Redesigning a minibinder against a carboxymuconolactone decarboxylase family protein

The target was a carboxymuconolactone decarboxylase family protein from Pirellulales, possibly a single domain of it. All structures and binding outcomes described here were computed, and none was measured.

Target sequence: MTAHLISKPRTSEAYCAMVVLELYLANCSIESSLRELIRLRVSQINGCANCIDMHWKDARAAGESEQRLYGLSAWQECPFYSERERMALNLAEHLTHLTDDGARESIHNQAREQFENQELDDLIWVIAAINAWNRYSIGSRKVPGDYHPGATTI

Starting design: GEEEKLKKFESKLETLERLHPSIVEYSIKEALQIVEEYKKSGDIEKFKEDLKDLKIMFRRMLKILERMLIFVIEDYLNN

The starting design was a 79-residue minibinder that laid two helices against the target. On helix 1, Thr15 and Leu19 covered a hydrophobic patch formed by target Val20, Leu23 and Tyr24. Binder Tyr26 rested against target Val19, Leu23 and Thr152, while Glu30 formed a salt bridge with target Arg10 and a hydrogen bond to Thr152.

On helix 2, Glu49 and Asp53 paired with Lys8 in a target loop. Binder Ile56, Met57, Arg60, Met61 and Ile64 followed the target helix from Arg10 to Val20. This design served as the first reference, meaning the best design so far, from which each new design was made and against which it was judged.

1. Y26H, K29H and R60Q left the modelled interaction about as strong as before. On helix 1, His26 kept target Leu23 and reached Ile154, but lost the tyrosine's contacts with Val19 and Thr152. Nearby, His29 gained a hydrogen bond to the backbone of target Gly150. On helix 2, Gln60 preserved the arginine's bond to the target Thr11 backbone and added one to the Glu13 backbone. Gains may have offset losses, and the reference was unchanged.

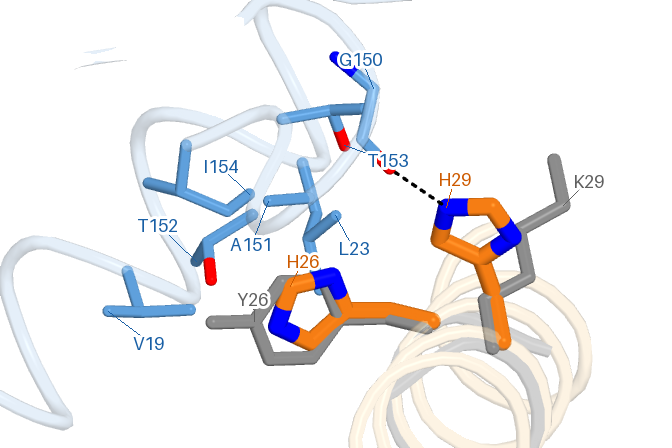
Y26H and K29H are shown near target Val19, Leu23, Gly150, Thr152 and Ile154, with old side chains gray, new ones orange and target residues blue. Throughout, dashed lines are the polar contacts of just the one model drawn; the discussion ignores those that don't recur across predictions.

2. With Y26H, I56L and M61W, the predicted strength hardly moved. His26 again gave up target Val19 and the bond to the Thr152 backbone. On helix 2, Leu56 lay against target Thr11 as isoleucine had, and Trp61 covered the same Cys16, Val19 and Val20 as methionine. That hydrophobic patch appeared to have room for a large ring, but the replacements were not kept.

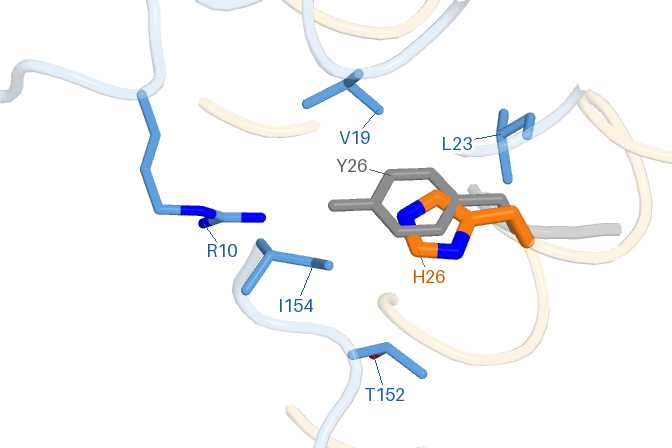
Y26H is shown with target Arg10, Val19, Leu23, Thr152 and Ile154.

3. I23W, D53A and I56P made the modelled interaction much weaker, and the binder could no longer be placed reliably. Alanine removed the charge with which Asp53 had paired with target Lys8. Proline, which lacks a backbone amide hydrogen, may have distorted helix 2 where Ile56 had met target Thr11. Tryptophan added bulk on helix 1 where Ile23 had only grazed target Val20 and Leu23. Any of these could have been responsible.

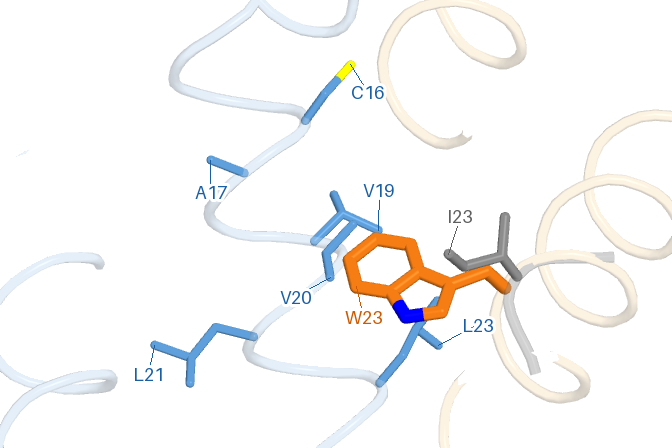
I23W is laid onto the earlier design's pose, near target Cys16, Val19, Val20 and Leu23.

4. R18Q, E49D and R60K strengthened the modelled interaction, and this design became the reference. Lys60 retained the arginine's bond to the target Thr11 backbone and its packing against Glu13 and Cys16, while adding a salt bridge to Glu13. The shorter Asp49 still paired with target Lys8, against which binder Asp53 now also packed. Position 18 on helix 1 had no lasting contact before or after. Better charge pairing along helix 2 was a plausible explanation, although no replacement was tested alone.

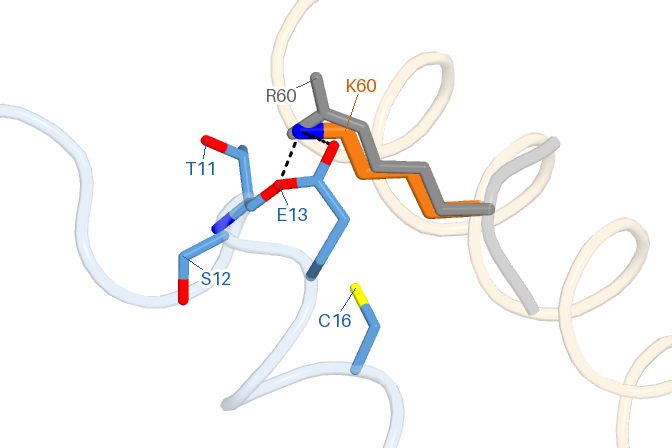
R60K is shown beside target Thr11, Ser12, Glu13 and Cys16.

5. E30D, M61F and I64V produced no clear change in predicted binding and were set aside. Asp30 reproduced the glutamate's contacts with target Arg10 and Thr152, suggesting that either acid could reach them. Phe61 occupied the methionine's patch, and the smaller Val64 held target Ala17 and Val20 while losing Cys16. These conservative replacements largely preserved the chemistry of the interface.

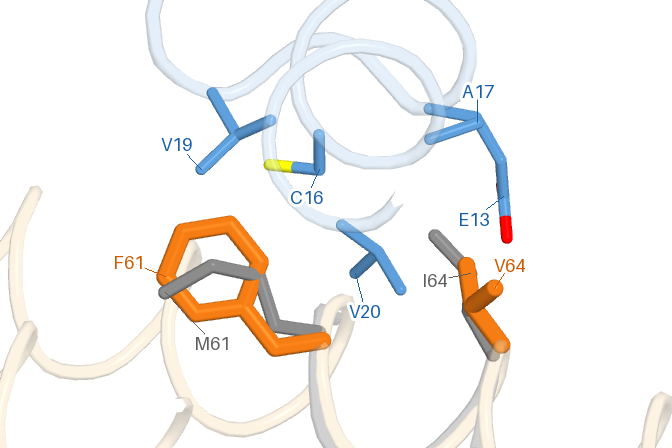
M61F and I64V are shown with target Glu13, Cys16, Ala17, Val19 and Val20.

6. After K8D, L54A and F71A, the modelled interaction grew stronger, and all three were carried forward. Neither binder position 8 on helix 1 nor positions 54 and 71 on helix 2 touched the target consistently, before or after. Elsewhere, binder Tyr26 gained a hydrogen bond to target Arg10. The helices may have settled differently, but the contacts offered no direct explanation.

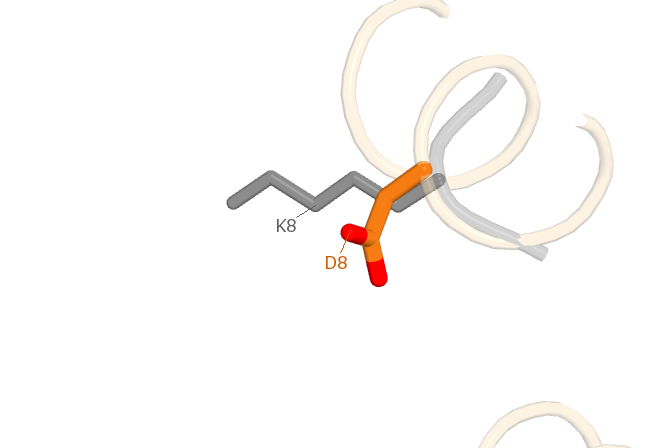
The binder's K8D is shown, with no target residue close enough to draw.

7. I23K, E30V and K60S weakened the modelled interaction. Val30 still touched target Thr152 but had no charge to pair with Arg10. Ser60 kept only target Cys16, losing the Thr11 backbone bond and the Glu13 salt bridge, although binder Lys63 took up the latter. Lys23 merely brushed target Leu23, where isoleucine had been packing, and binder Tyr26 lost its hydrogen bonds. The loss of polar links on both helices probably contributed, and the reference stood.

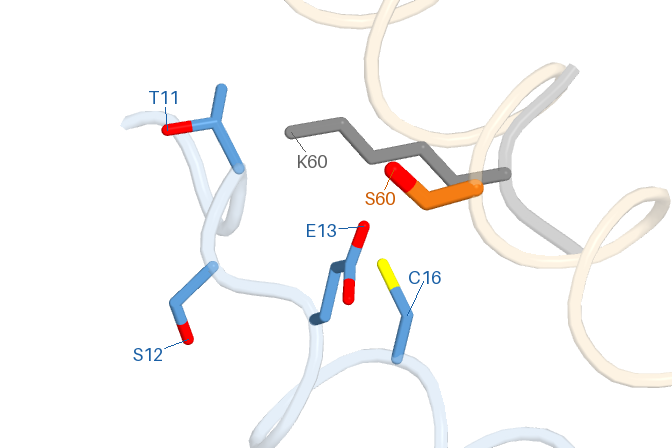
K60S is shown beside target Thr11, Ser12, Glu13 and Cys16.

8. P21K, Y26F and F47M gave a stronger modelled interaction and a new reference. Phe26 stayed against target Val19, Leu23 and Thr152, while the tyrosine's hydrogen bonds and Ile154 contact disappeared, so the hydroxyl seemed dispensable. Binder positions 21 and 47 made no persistent target contact in either form. Removing a proline may have made helix 1 more regular, but its effect could not be separated from the others.

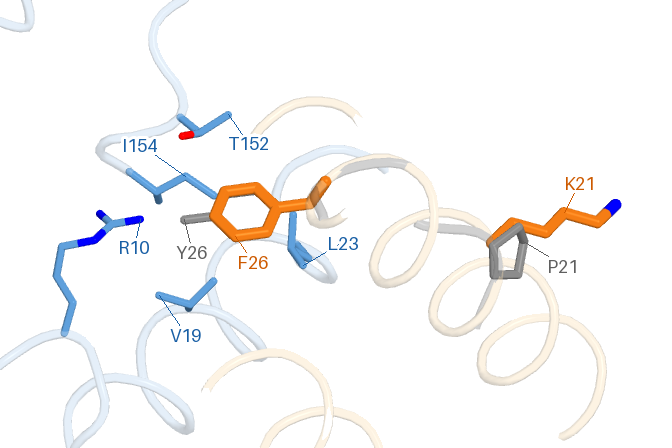
Y26F and P21K are shown with target Arg10, Val19, Leu23, Thr152 and Ile154.

9. With L19Y, K29V and D53E, the modelled interaction became far weaker, and no dependable binding arrangement emerged. In the reference, Leu19 nestled among target Val20, Leu23 and Tyr24, where a longer, rigid tyrosine might not fit. Valine, a poorer helix former, replaced the Lys29 that had leaned on target Thr152, and Glu53 lengthened an acid already paired with target Lys8. Without a trustworthy structure, the cause remained open.

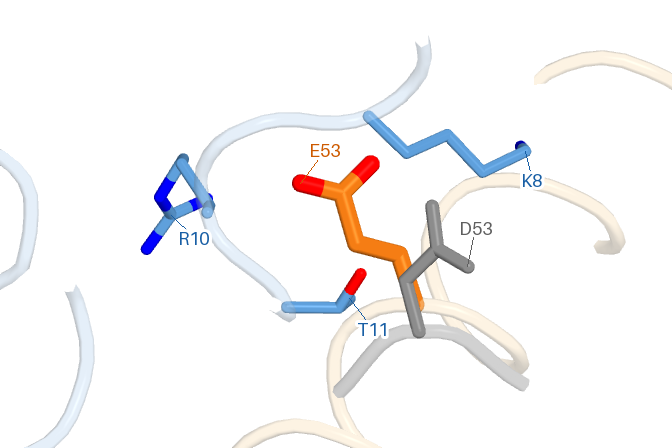
D53E is shown near target Lys8, Arg10 and Thr11.

10. Q18R, L19Y and F26M sharply weakened predicted binding and left the binder's position uncertain. All three lay on helix 1, where Gln18 had by now come to touch target Asn27. Methionine took away the flat ring that had covered target Val19, Leu23 and Thr152. Tyr19 was shared with the previous design, which added to the suspicion that it fitted the leucine's site poorly.

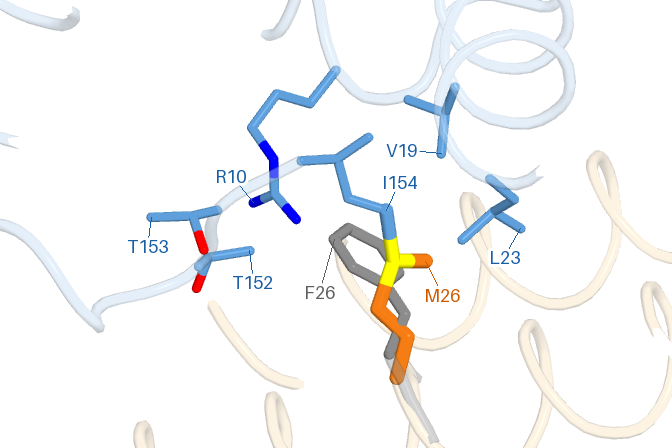
F26M is shown with target Arg10, Val19, Leu23 and Thr152 through Ile154.

11. F26W, D53G and M57L led to a much weaker modelled interaction. Trp26 kept the phenylalanine's partners, so the visible damage lay mostly on helix 2. Gly53 lost the salt bridge to target Lys8, as did the unchanged binder Asp49, and glycine also tends to loosen helices. Leu57 touched target Cys16 but lacked the methionine's reach to Arg10 and Thr11. A new salt bridge from binder Asp50 to target Arg10 apparently did not compensate.

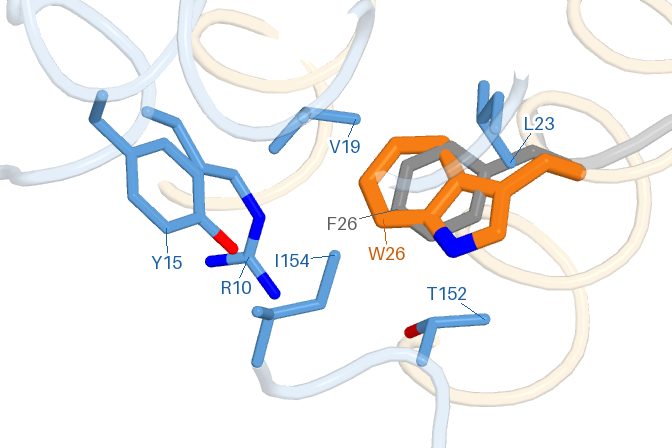
F26W is shown among target Arg10, Tyr15, Val19, Leu23, Thr152 and Ile154.

12. With K7E, S41T and L65W, the modelled interaction got stronger, and the design became the reference. Positions 7 and 41 on helix 1 and position 65 on helix 2 had no sustained contact with the target, with either the old or the new side chains. No contacts changed elsewhere, so they did not explain the gain.

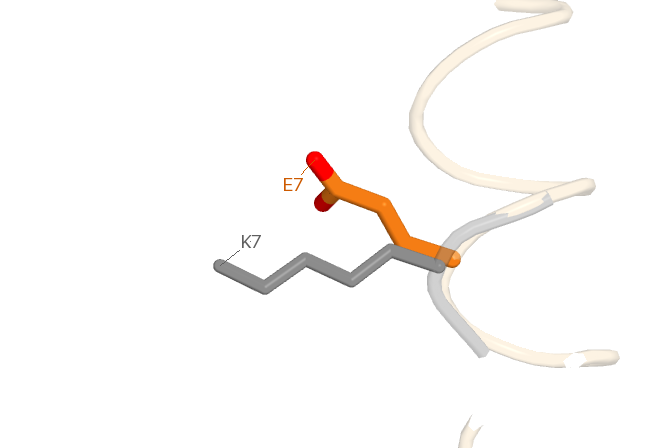
The binder's K7E is shown, with no target residue near enough to appear.

13. L19Y, I56K and M57V greatly weakened the modelled interaction, leaving no reliable placement. Lys56 put a charge where isoleucine had packed against target Thr11, near the target's positive Lys8 and Arg10. Val57 was probably too short to span target Arg10, Thr11 and Cys16 as methionine had. Because Tyr19 was present again, the loss could not be assigned to helix 2.

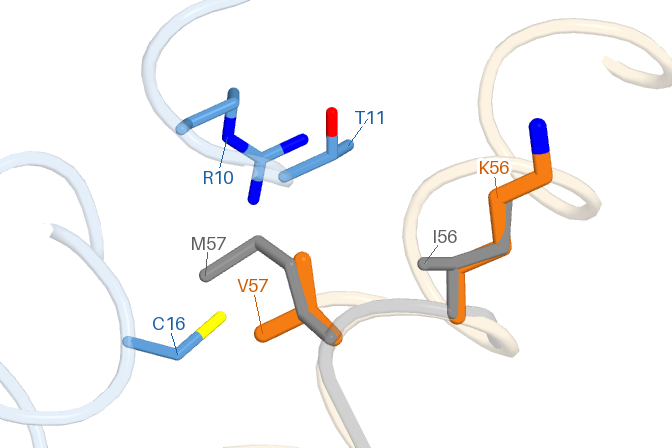
M57V and I56K are shown with target Arg10, Thr11 and Cys16.

14. E3K, D8E and D49E yielded a weaker modelled interaction and were dropped. Binder positions 3 and 8, early in helix 1, remained without stable target contacts. Glu49 kept the aspartate's salt bridge to target Lys8 and even added packing against it, so the contacts did not account for the decline. Together with design 4, the result hinted at a preference for aspartate at 49, though both comparisons involved other replacements.

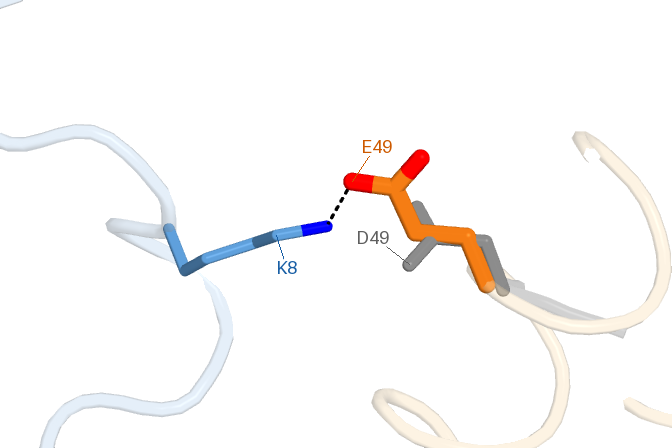
D49E is shown beside target Lys8.

15. After F26L, D53E and I64Q, predicted binding was far weaker. Leu26 kept target Leu23 and Thr152 but no longer reached Val19. Glu53 switched its salt bridge from target Lys8 to Arg10, and binder Asp49 also let go of Lys8. Polar Gln64 scarcely met target Ala17 and Val20, which isoleucine had covered. Poorer hydrophobic packing and the release of Lys8 could both have mattered.

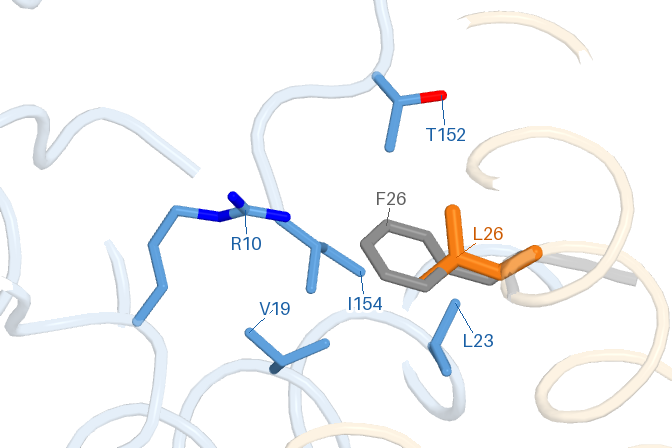
F26L is shown with target Arg10, Val19, Leu23, Thr152 and Ile154.

16. L19I, F26L and K60A caused a large drop in the strength of the modelled interaction. Ile19 retained target Tyr24 but lost Val20 and Leu23, suggesting that shape mattered here even between side chains of equal size. Leu26 again missed target Val19. Ala60 touched only target Cys16, having neither the length nor the polar tip with which lysine had engaged Thr11 and Glu13. The reference was retained.

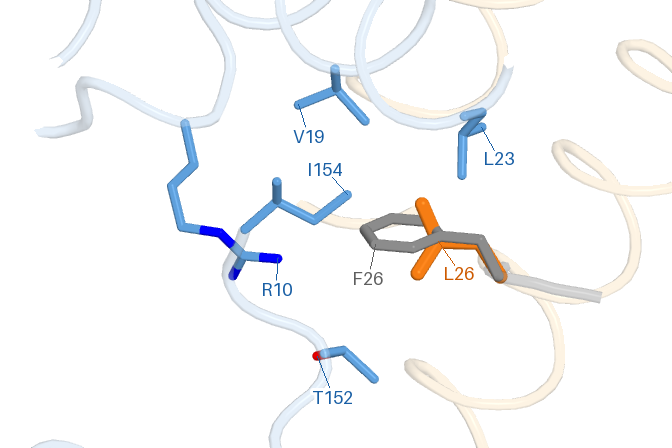
F26L is shown near target Val19, Leu23 and Thr152, along with Arg10 and Ile154.

17. I34A, K39L and K52N made the modelled interaction stronger and were carried forward. Positions 34 and 39 on helix 1 and position 52 on helix 2 had no regular target partners before or after. Binder Glu30 regained a hydrogen bond to target Thr152, while Gln33 lost one to the backbone of target Gly150. That exchange did not clearly explain the improvement.

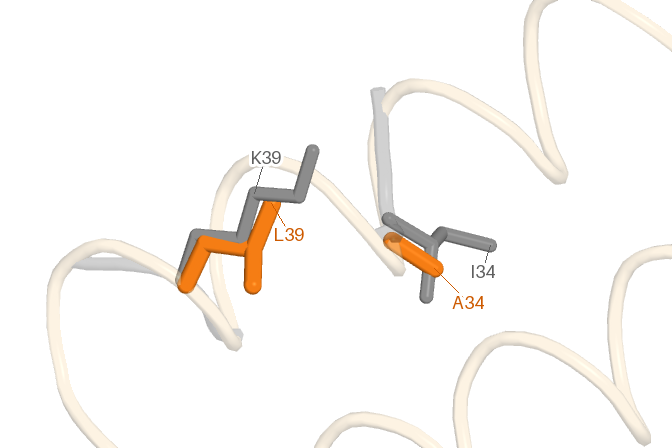
The binder's I34A and K39L are shown, with no target residue close enough to include.

18. F26N, D49W and M61F left the modelled interaction much weaker. Small, polar Asn26 kept only target Leu23, giving up Val19, Thr152 and Ile154. Trp49 could not form the aspartate's salt bridge and made only glancing contact with target Lys8. Phe61 held target Val19 and Val20 and added Cys16. Since it had been tolerated in design 5, the other two replacements were the likelier causes.

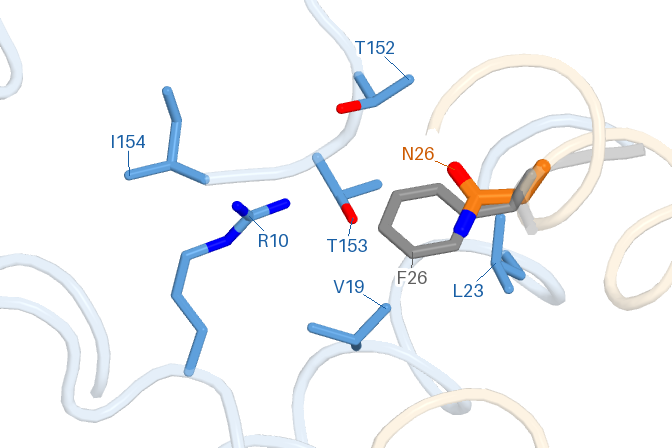
F26N is shown with target Arg10, Val19, Leu23 and Thr152 through Ile154.

Design 17 was the best overall, with a confidently predicted interface and a modelled interaction far stronger than at the start. It carried K7E, K8D, R18Q, P21K, Y26F, I34A, K39L, S41T, F47M, E49D, K52N, L54A, R60K, L65W and F71A.

Final design: GEEEKLEDFESKLETLEQLHKSIVEFSIKEALQAVEEYLKTGDIEKMKDDLNDAKIMFRKMLKIWERMLIAVIEDYLNN

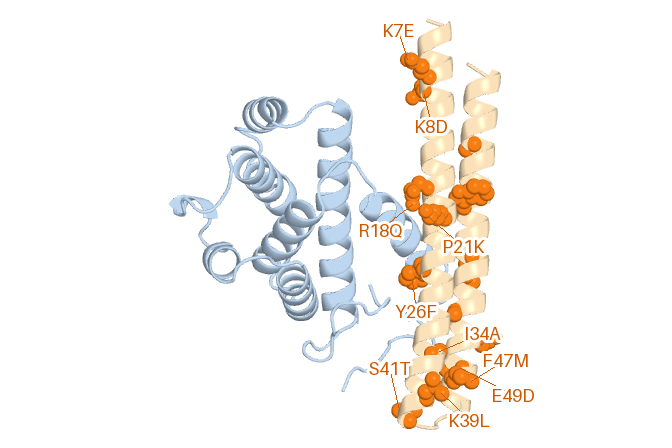
The whole final complex is shown with the target pale blue, the binder pale orange and the side chains that differ from the start as orange spheres.

For this target, the predictions favored a hydrophobic center bordered by charged and polar partners, although replacements always came in groups and each preference was therefore an inference. On binder helix 1, they favored leucine at 19 against target Val20, Leu23 and Tyr24, and a phenylalanine or tyrosine ring at 26 spanning Val19, Leu23 and Thr152. An acid at 30 paired with target Arg10, while binder Ser22, Lys29 and Gln33 supplied hydrogen bonds to target Asn27, Gly150 and Thr152, respectively.

On helix 2, the predictions favored aspartates at 49 and 53 for target Lys8, methionine at 57 for Arg10, Thr11 and Cys16, and a long polar side chain at 60, preferably lysine, for Thr11 and Glu13. Binder positions 56, 61 and 64 accepted alternative hydrophobic residues.

The changes to avoid, on these predictions, were tyrosine at 19, a non-aromatic residue at 26, replacement of Asp53 or Met57, a short side chain at 60, a polar one at 64, and proline or glycine within the contacting stretch of helix 2. Designs with stronger predicted binding kept the interface chemistry largely intact and carried most of their replacements outside it.